# Fitting a helical minibinder to a pPIWI-associating nuclease domain

How does a small protein grip a surface where aspartates and glutamates, which prefer water, lie beside leucines and aromatic rings, which prefer burial? That is the problem posed by this site on a predicted pPIWI-associating nuclease group 2 domain-containing protein from Methylobacteriaceae.

The target sequence, possibly one domain of that protein: MSNPDAPNPDAAAVLRAVAAAVRDIDVSETEAWDDLDALSSNTHVDAVEVFADEIKLRADGFEGLVNVHCTLNYGNDKDGLTLSETFPGRFEGTLSPEGPIIRRLTVDTSGFYA

Our starting binder, with 74 residues and two helices facing the site: EDRRDRDEDRDERIVEKARNFLLRKILRHLGPDDPELLEKLAEEIDEIAEKKLENIQRKRRRLDDRERRRRRRR

Modelled complex:
Amino acid sequence: MSNPDAPNPDAAAVLRAVAAAVRDIDVSETEAWDDLDALSSNTHVDAVEVFADEIKLRADGFEGLVNVHCTLNYGNDKDGLTLSETFPGRFEGTLSPEGPIIRRLTVDTSGFYA
Amino acid sequence: EDRRDRDEDRDERIVEKARNFLLRKILRHLGPDDPELLEKLAEEIDEIAEKKLENIQRKRRRLDDRERRRRRRR
Repeated sequence: MSNPDAPNPDAAAVLRAVAAAVRDIDVSETEAWDDLDALSSNTHVDAVEVFADEIKLRADGFEGLVNVHCTLNYGNDKDGLTLSETFPGRFEGTLSPEGPIIRRLTVDTSGFYA
Repeated sequence: EDRRDRDEDRDERIVEKARNFLLRKILRHLGPDDPELLEKLAEEIDEIAEKKLENIQRKRRRLDDRERRRRRRR
């Protein structure tokens, strides 16, 4: 008996590589930064949490979901306000011989203003 | 011409709502007892509102560029 939903070893390795690349992305160089930078005086991305089980592999690429954990600073020294917020996001990219290439990262900050 | 005016009006409303929300959020966290800090942070909020306007305009330029490329293929 086989489990048709189990990933094969090659796919599992690709998924791990994609998750690692997304985890290490410089969010400030992505489209997501447009929305995150606008939330505070000095937004810091603390972590990109990748949902590995939501990564979809396609013939020419991949896509998936993240949570972007942020520190939002208001003020320019210790006399300000600091908030912690988490925003859902999405990524997509392509597979290359040199590894995954993240082409796009976006976040949904609409919940911050709700 | 009229579309540009409608876009500017919409952008201004979006930014004003975000600015007012940030003011309320900061007031909720700090309370009303430190007016000097509130005034300082209100100035920061005005700077944040300007960043939000710039980001809305950047997003519109990206969408316009994609539409222009699509039209050239035709």

Every structure here is computed, and every verdict rests on prediction rather than measurement. Each mutant carries substitutions in the binder and is compared with the baseline, the best design so far. Residues belong to the binder unless marked as the target's.

## Phe21→Leu, Glu44→Asn, Arg62→Tyr

On helix 1, Phe21 covers target Phe112, Tyr113 and Ala114. On helix 2, Glu44 hydrogen-bonds to target Ser41, and Arg62 pairs with target Asp34. A basic question first: what do these substitutions do to predicted affinity?

They reduce it. Leu21 reaches only target Tyr113, Asn44 keeps the hydrogen bond, and Tyr62 finds no steady partner. Salt bridges vanish at both 62 and 59, which may explain the decline.

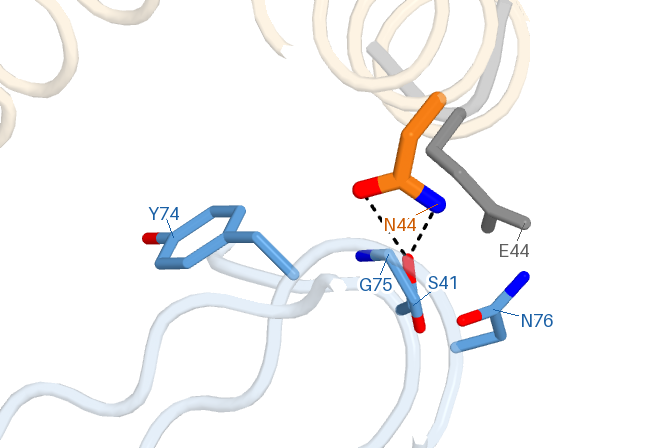
Glu44→Asn beside target Ser41, Tyr74 and Gly75, with the old side chain gray, the new one orange and target residues blue. The close-ups each come from a single predicted structure, whose polar contacts are dashed; the description keeps to bonds found in a majority of the models.

## Leu37→Thr, Glu44→Tyr, Arg58→Val

Along helix 2, Leu37 rests against target Asp79, Glu44 bonds to target Ser41, and Arg58 pairs with target Asp34. Is this set harmful or helpful to the modelled complex?

Very harmful. No reliable binding arrangement emerges, so we have no contacts to read. Crowding by the tyrosine is one possibility.

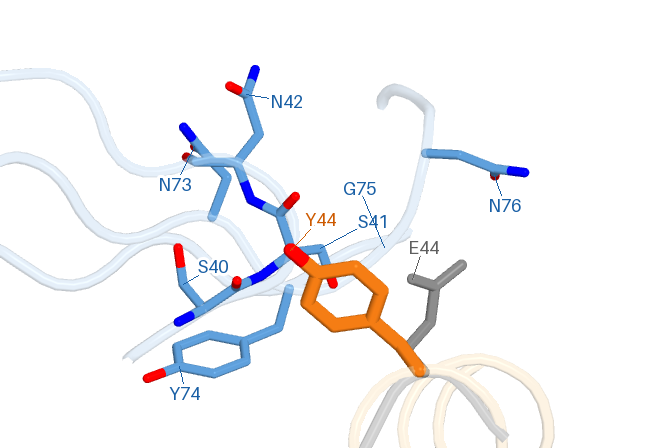
Glu44→Tyr, laid onto the baseline's pose, near target Ser41, Tyr74 and Gly75.

## Phe21→Gly, Asp46→Asn, Ile48→Leu

Phe21 lies on the target's last three residues. On helix 2, Asp46 has no steady partner, while Ile48 touches target Ser40, Ser41 and Tyr74. Do these substitutions compromise recognition?

No, predicted recognition improves, and this becomes the baseline. Gly21 hardly reaches the target, Asn46 stays free, and Leu48 sits against target Ser40 and Tyr74. Lys52 gains a salt bridge to target Asp35. The phenyl ring seems dispensable, though we cannot say which substitution brings the gain.

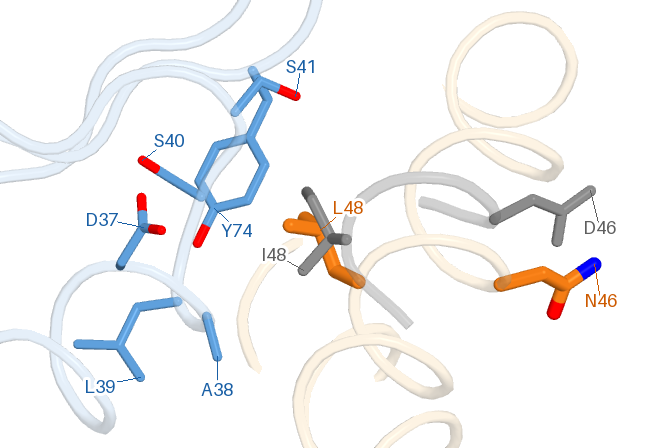
Ile48→Leu and Asp46→Asn, with target Ser40, Ser41 and Tyr74.

## Leu41→Gln, Lys52→Tyr, Asn55→His

On helix 2, Leu41 touches target Tyr74, Lys52 meets target Asp35 and Tyr113, and Asn55 bonds to the backbone of target Asp34. What happens to predicted affinity?

It falls sharply. His55 keeps the backbone bond, but Gln41 and Tyr52 only graze the target. Losing both a nonpolar contact and a salt bridge is the likely cost.

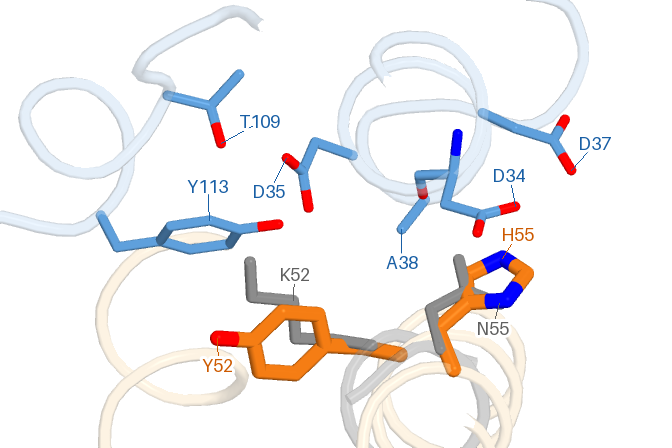
Lys52→Tyr and Asn55→His near target Asp34, Asp35, Ala38 and Tyr113.

## Ile26→Ala, Leu30→Gln, Arg58→His

Ile26 and Leu30 of helix 1 share target Leu81, with Ile26 also reaching target Tyr74. Arg58 pairs with target Asp34. Does replacing them help or harm the modelled complex?

It does great harm. Ala26 and Gln30 merely brush target Leu81, and His58 loses the salt bridge. Probably the hydrophobic patch is left underpacked just as charge pairing weakens.

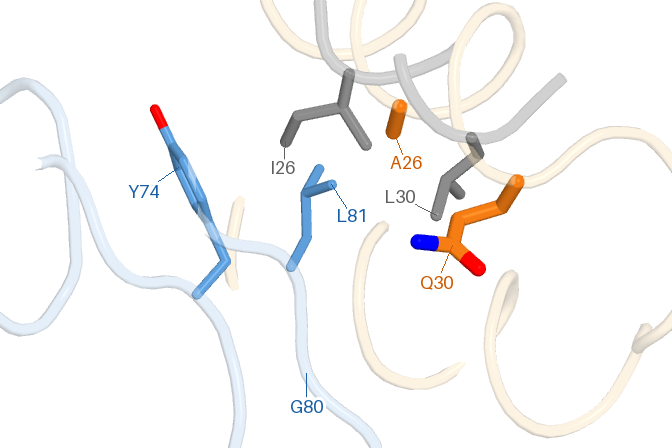
Ile26→Ala and Leu30→Gln beside target Tyr74, Gly80 and Leu81.

## Lys25→Val, His29→Phe, Leu30→Met

On helix 1, Lys25 pairs with target Glu85 and leans on target Phe112. His29 touches target Leu81 and Leu83, and Leu30 touches the former. Is recognition compromised?

No, predicted recognition is about the same, and the baseline stays. Val25 retains target Phe112, Phe29 retains target Leu83, and Met30 makes only slight contact. The salt bridge at 25 appears expendable, unless the other substitutions compensate.

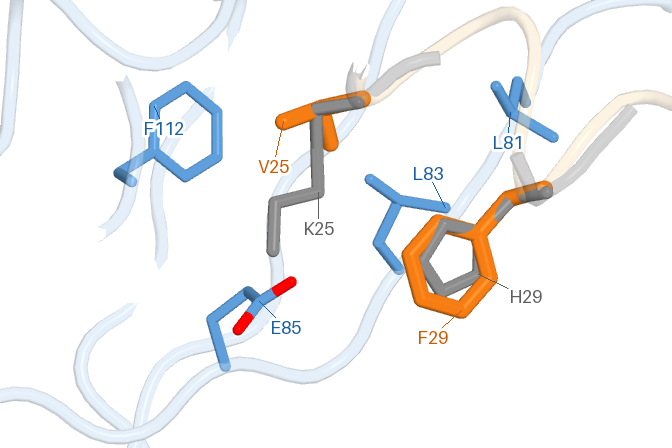
Lys25→Val and His29→Phe with target Leu81, Leu83, Glu85 and Phe112.

## Leu22→Val, Lys25→Trp, Leu48→Trp

Leu22 and Lys25 both meet target Phe112 from helix 1, while Leu48 meets target Ser40 and Tyr74. What should we expect for affinity?

A large predicted drop, with no dependable placement of the binder. Two tryptophans may be more than the interface can hold, although shortening residue 22 could also matter.

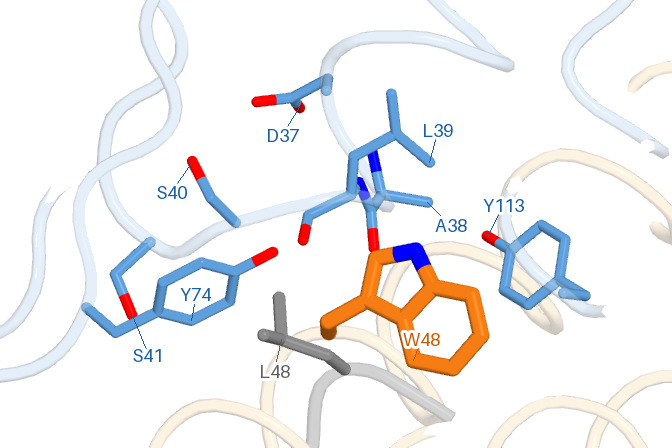
Leu48→Trp, superimposed on the baseline's pose, among target Ser40, Tyr74 and Tyr113.

## Leu22→Met, Leu30→Ile, Asn55→Val

Leu22 contacts target Phe112, Leu30 contacts target Leu81, and Asn55 bonds to the backbone of target Asp34. Are these substitutions harmful or helpful?

Helpful, by prediction, and all three enter the baseline. Met22 spans target Phe112 and Tyr113, Ile30 keeps its partner, and Val55 rests on target Asp34 without the hydrogen bond. Flexible, polarizable methionine suits aromatic neighbours, so it plausibly contributes, but it is never tested alone.

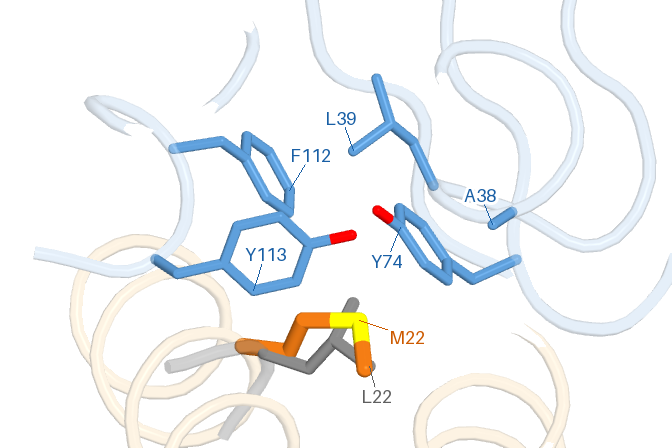
Leu22→Met among target Tyr74, Phe112 and Tyr113.

## Met22→Tyr, Glu44→His, Lys52→Ile

Met22 lies across those two target rings, and Lys52 also touches target Tyr113. Glu44 bonds to target Ser41 and the backbone of target Gly75. Does this mutant compromise recognition?

Yes, severely: the prediction finds no trustworthy arrangement. Rigid rings may fit poorly where flexible chains sit, but there are no contacts to confirm it.

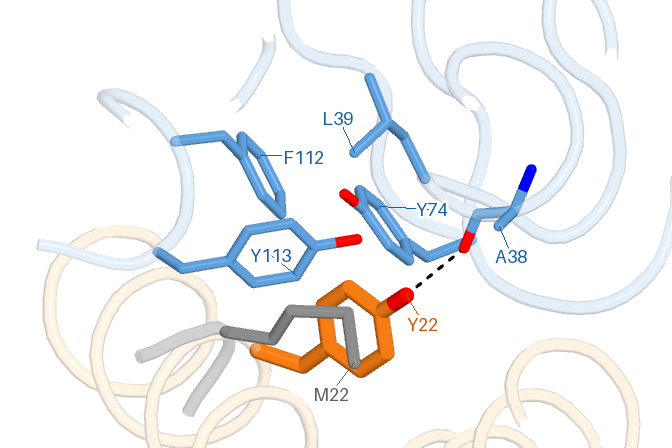
Met22→Tyr with target Tyr74, Phe112 and Tyr113.

## Ala18→Met, Lys40→Ser, Glu44→Leu

Ala18 on helix 1 touches target Tyr113. On helix 2, Lys40 skims target Asn76 and Asp79, and Glu44 lies against target Tyr74 while making its hydrogen bonds. What do the substitutions do to predicted affinity?

They leave it roughly alone, so none is kept. Met18 and Leu44 preserve the tyrosine contacts, while Ser40 has no steady partner. Nonpolar packing may make up for the lost hydrogen bonds.

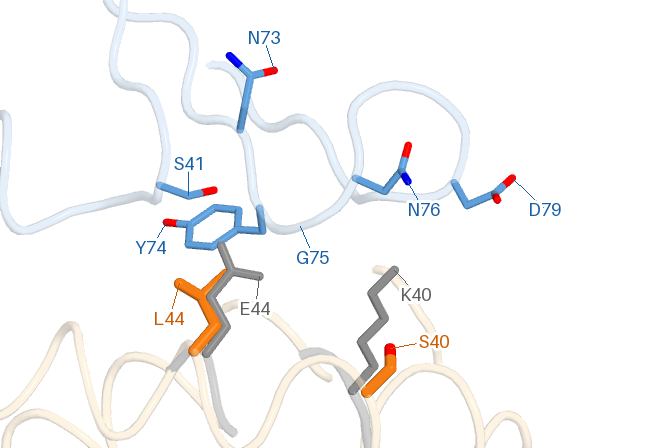
Glu44→Leu and Lys40→Ser near target Ser41, Tyr74, Asn76 and Asp79.

## Ala18→Leu, His29→Ala, Lys40→Arg

Ala18 meets target Tyr113, His29 meets target Leu83, and Lys40 hovers near target Asp79. Is changing them helpful or harmful to the modelled complex?

Helpful, and we have a new baseline. Leu18 and Ala29 keep the same partners, Arg40 stays peripheral, and Lys52 gains a hydrogen bond to target Thr109. Leucine may cover the tyrosine better, but other contacts are lost, and the cause remains uncertain.

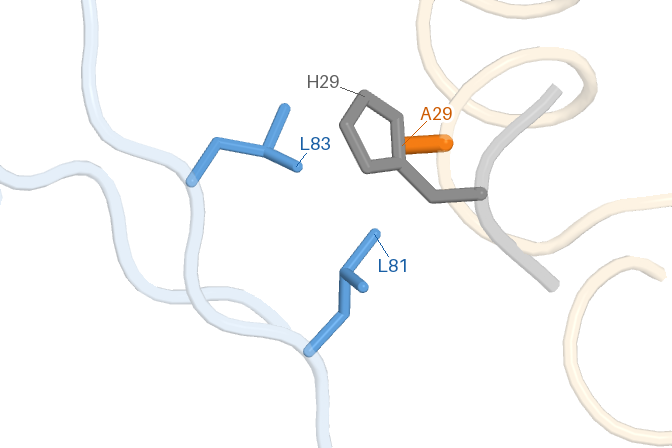
His29→Ala beside target Leu81 and Leu83.

## Ile26→Lys, Ala29→Tyr, Lys59→Tyr

Ile26 sits against target Tyr74 and Leu81, and Ala29 against target Leu83. Lys59 of helix 2 pairs with target Asp35. Does recognition suffer?

Yes, predicted recognition suffers greatly, and the binder has no reliable position. Placing a charge against a hydrophobic patch is a likely penalty, as is removing a salt bridge.

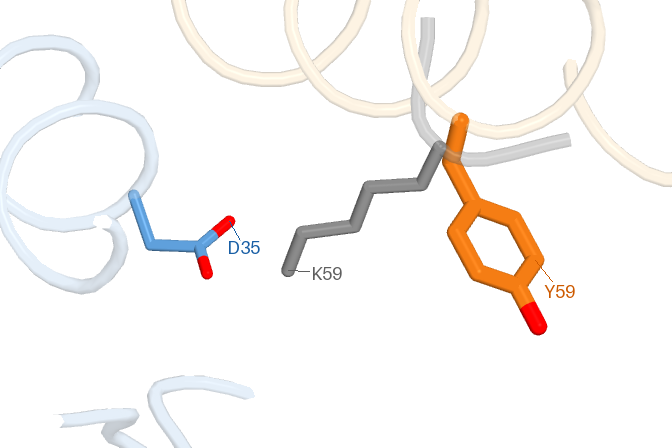
Lys59→Tyr, overlaid on the baseline's pose, beside target Asp35.

## Lys25→Arg, Ile30→Leu, Leu37→Lys

Lys25 engages target Glu85 and Phe112, Ile30 touches target Leu81, and Leu37 only grazes target Asp79 and Gly80. Forgive a simple question: where does predicted affinity go?

Far down. Arg25 and Leu30 keep their partners, and Lys37 adds a salt bridge to target Asp79. Yet the binder shifts, separating Met22 from target Tyr113 and Glu44 from target Ser41 and Tyr74. The new contacts apparently cannot repay that displacement.

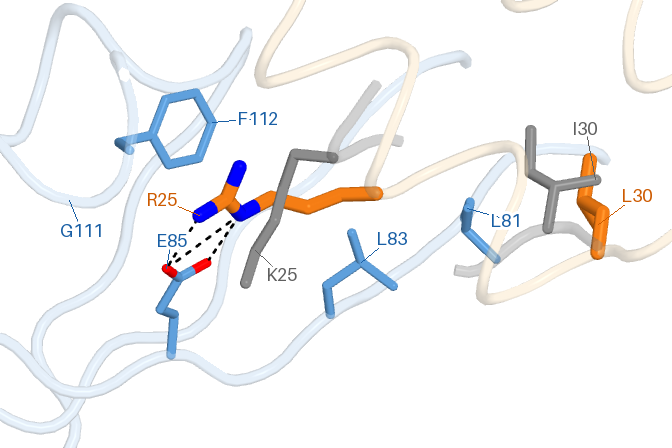
Lys25→Arg and Ile30→Leu with target Leu81, Leu83, Glu85 and Phe112.

## Arg3→Leu, Arg28→Asp, Asp64→Ile

Arg3 on helix 1 and Asp64 on helix 2 make no lasting target contact, and Arg28 on helix 1 just brushes target Ala114. Will replacing them harm or help?

It harms the modelled complex greatly. None of the new residues engages the target, while Met22 and Lys52 both lose target Tyr113. Direct contacts do not explain this; perhaps the acidic surface disfavors a less positive binder.

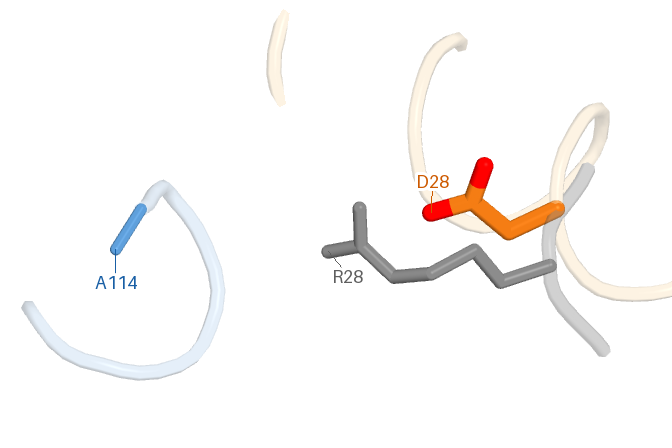
Arg28→Asp near target Ala114.

## Arg10→Glu, Lys25→Arg, Leu37→Lys

Arg10 on helix 1 has no steady partner, Lys25 pairs with target Glu85, and Leu37 skims target Asp79. Does this combination compromise recognition?

Yes, predicted recognition is much poorer. Arg25 and Lys37 both form salt bridges, but the binder again shifts, with the same losses at Met22 and Glu44. That repetition implicates the shared pair of substitutions without separating their effects.

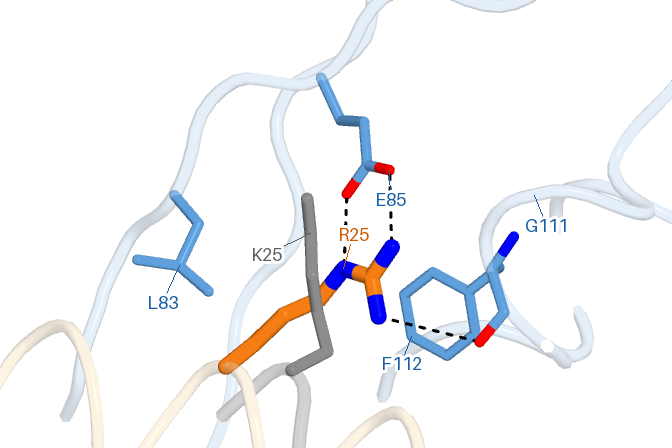
Lys25→Arg beside target Leu83, Glu85 and Phe112.

## Leu37→Ala, Leu48→Ser, Arg62→Asp

Leu48 rests on target Ser40 and Tyr74, whereas Leu37 and Arg62 make only glancing contacts, with target Asp79 and Asp34 respectively. Is this set harmful or helpful?

Harmful, in the prediction. Ser48 loses target Tyr74, and Ala37 and Asp62 have no steady partners. Serine is probably too small and polar here, and Asp62 may be repelled by the target's acids.

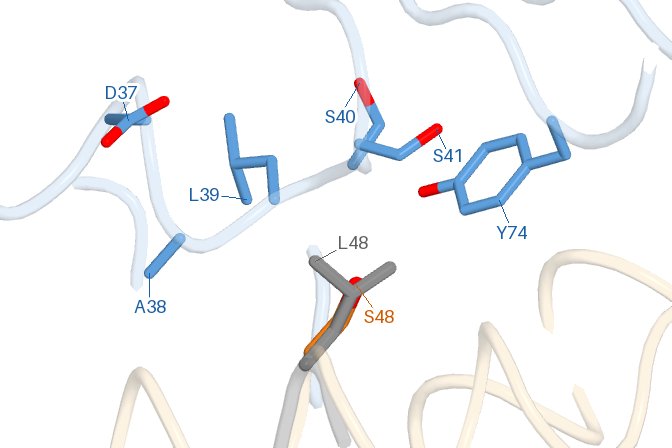
Leu48→Ser near target Ala38, Leu39, Ser40 and Tyr74.

## Lys17→Arg, Lys25→Tyr, Leu41→Lys

Lys17 on helix 1 brushes target Tyr113, Lys25 meets target Glu85 and Phe112, and Leu41 covers target Tyr74. What becomes of predicted affinity?

It drops steeply. Arg17 settles on target Tyr113 and Tyr25 hydrogen-bonds to target Glu85, but Lys41 leaves its tyrosine for the backbone of target Asp79. The binder shifts, and Glu44 also loses target Tyr74, suggesting that disturbed packing around this ring is costly.

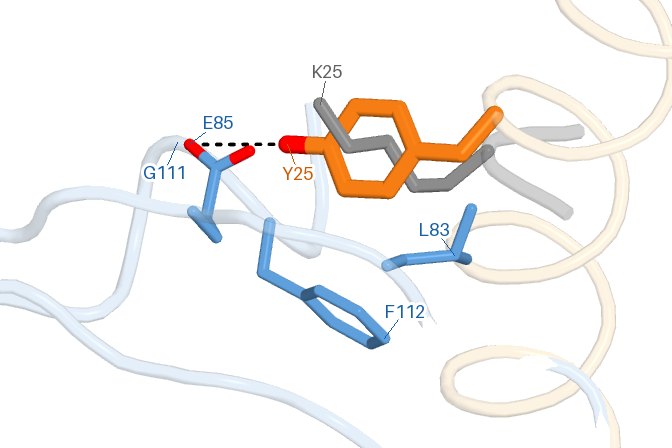
Lys25→Tyr with target Leu83, Glu85 and Phe112.

## Leu18→Val, Arg24→Trp, Lys59→Arg

Leu18 touches target Tyr113, Arg24 on helix 1 bonds to the backbone of target Ala114, and Lys59 pairs with target Asp35. Is recognition compromised here?

No, predicted recognition is essentially unaffected, and the baseline stands. Trp24 loses the backbone bond, while Val18 and Arg59 keep their partners and Arg59 adds a bond to the backbone of target Glu31. Conserving the chemistry at 18 and 59 seems sufficient.

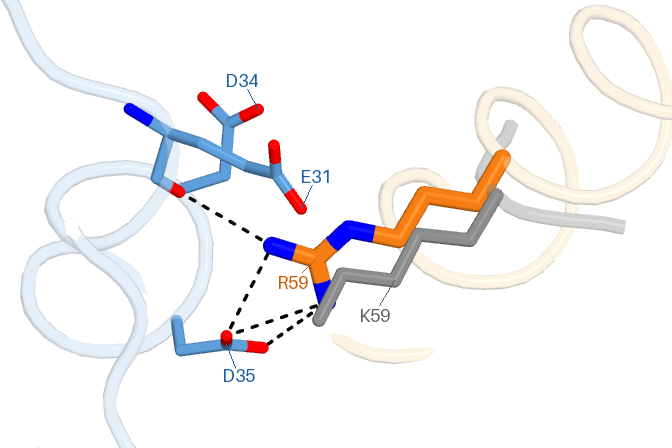
Lys59→Arg near target Glu31, Asp34 and Asp35.

## What this target wants from a binder

The best design, predicted to be far better than the start, carries Ala18→Leu, Phe21→Gly, Leu22→Met, His29→Ala, Leu30→Ile, Lys40→Arg, Asp46→Asn, Ile48→Leu and Asn55→Val.

Its sequence: EDRRDRDEDRDERIVEKLRNGMLRKILRAIGPDDPELLERLAEEINELAEKKLEVIQRKRRRLDDRERRRRRRR

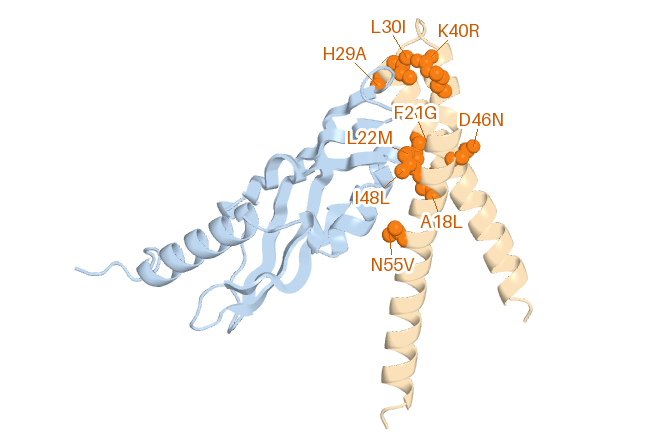
The final complex, with the target pale blue, the binder pale orange and side chains that differ from the start as orange spheres.

So what do the predictions favor? Because substitutions come in threes, each preference is an inference. The first is a core of moderately sized nonpolar side chains: Leu18 on target Tyr113, Met22 across target Phe112 and Tyr113, Ile26 and Ile30 on target Leu81, and Ile26, Leu41 and Leu48 around target Tyr74. Positions 21 and 29 can be small.

They also favor positive side chains at 51, 52, 58 and 59, facing target Asp34, Asp35 and Asp37. Position 44 accepts glutamate or leucine against target Tyr74, and position 25 accepts lysine or valine against target Phe112.

They disfavor mutants that shrink the side chains at 26 or 48, put polar groups at 26 or 41, place rings at 22, 44 or 48, or enlarge residue 25. Nor do they reward an extra salt bridge when it comes with a shift that disturbs packing on the target's aromatic rings.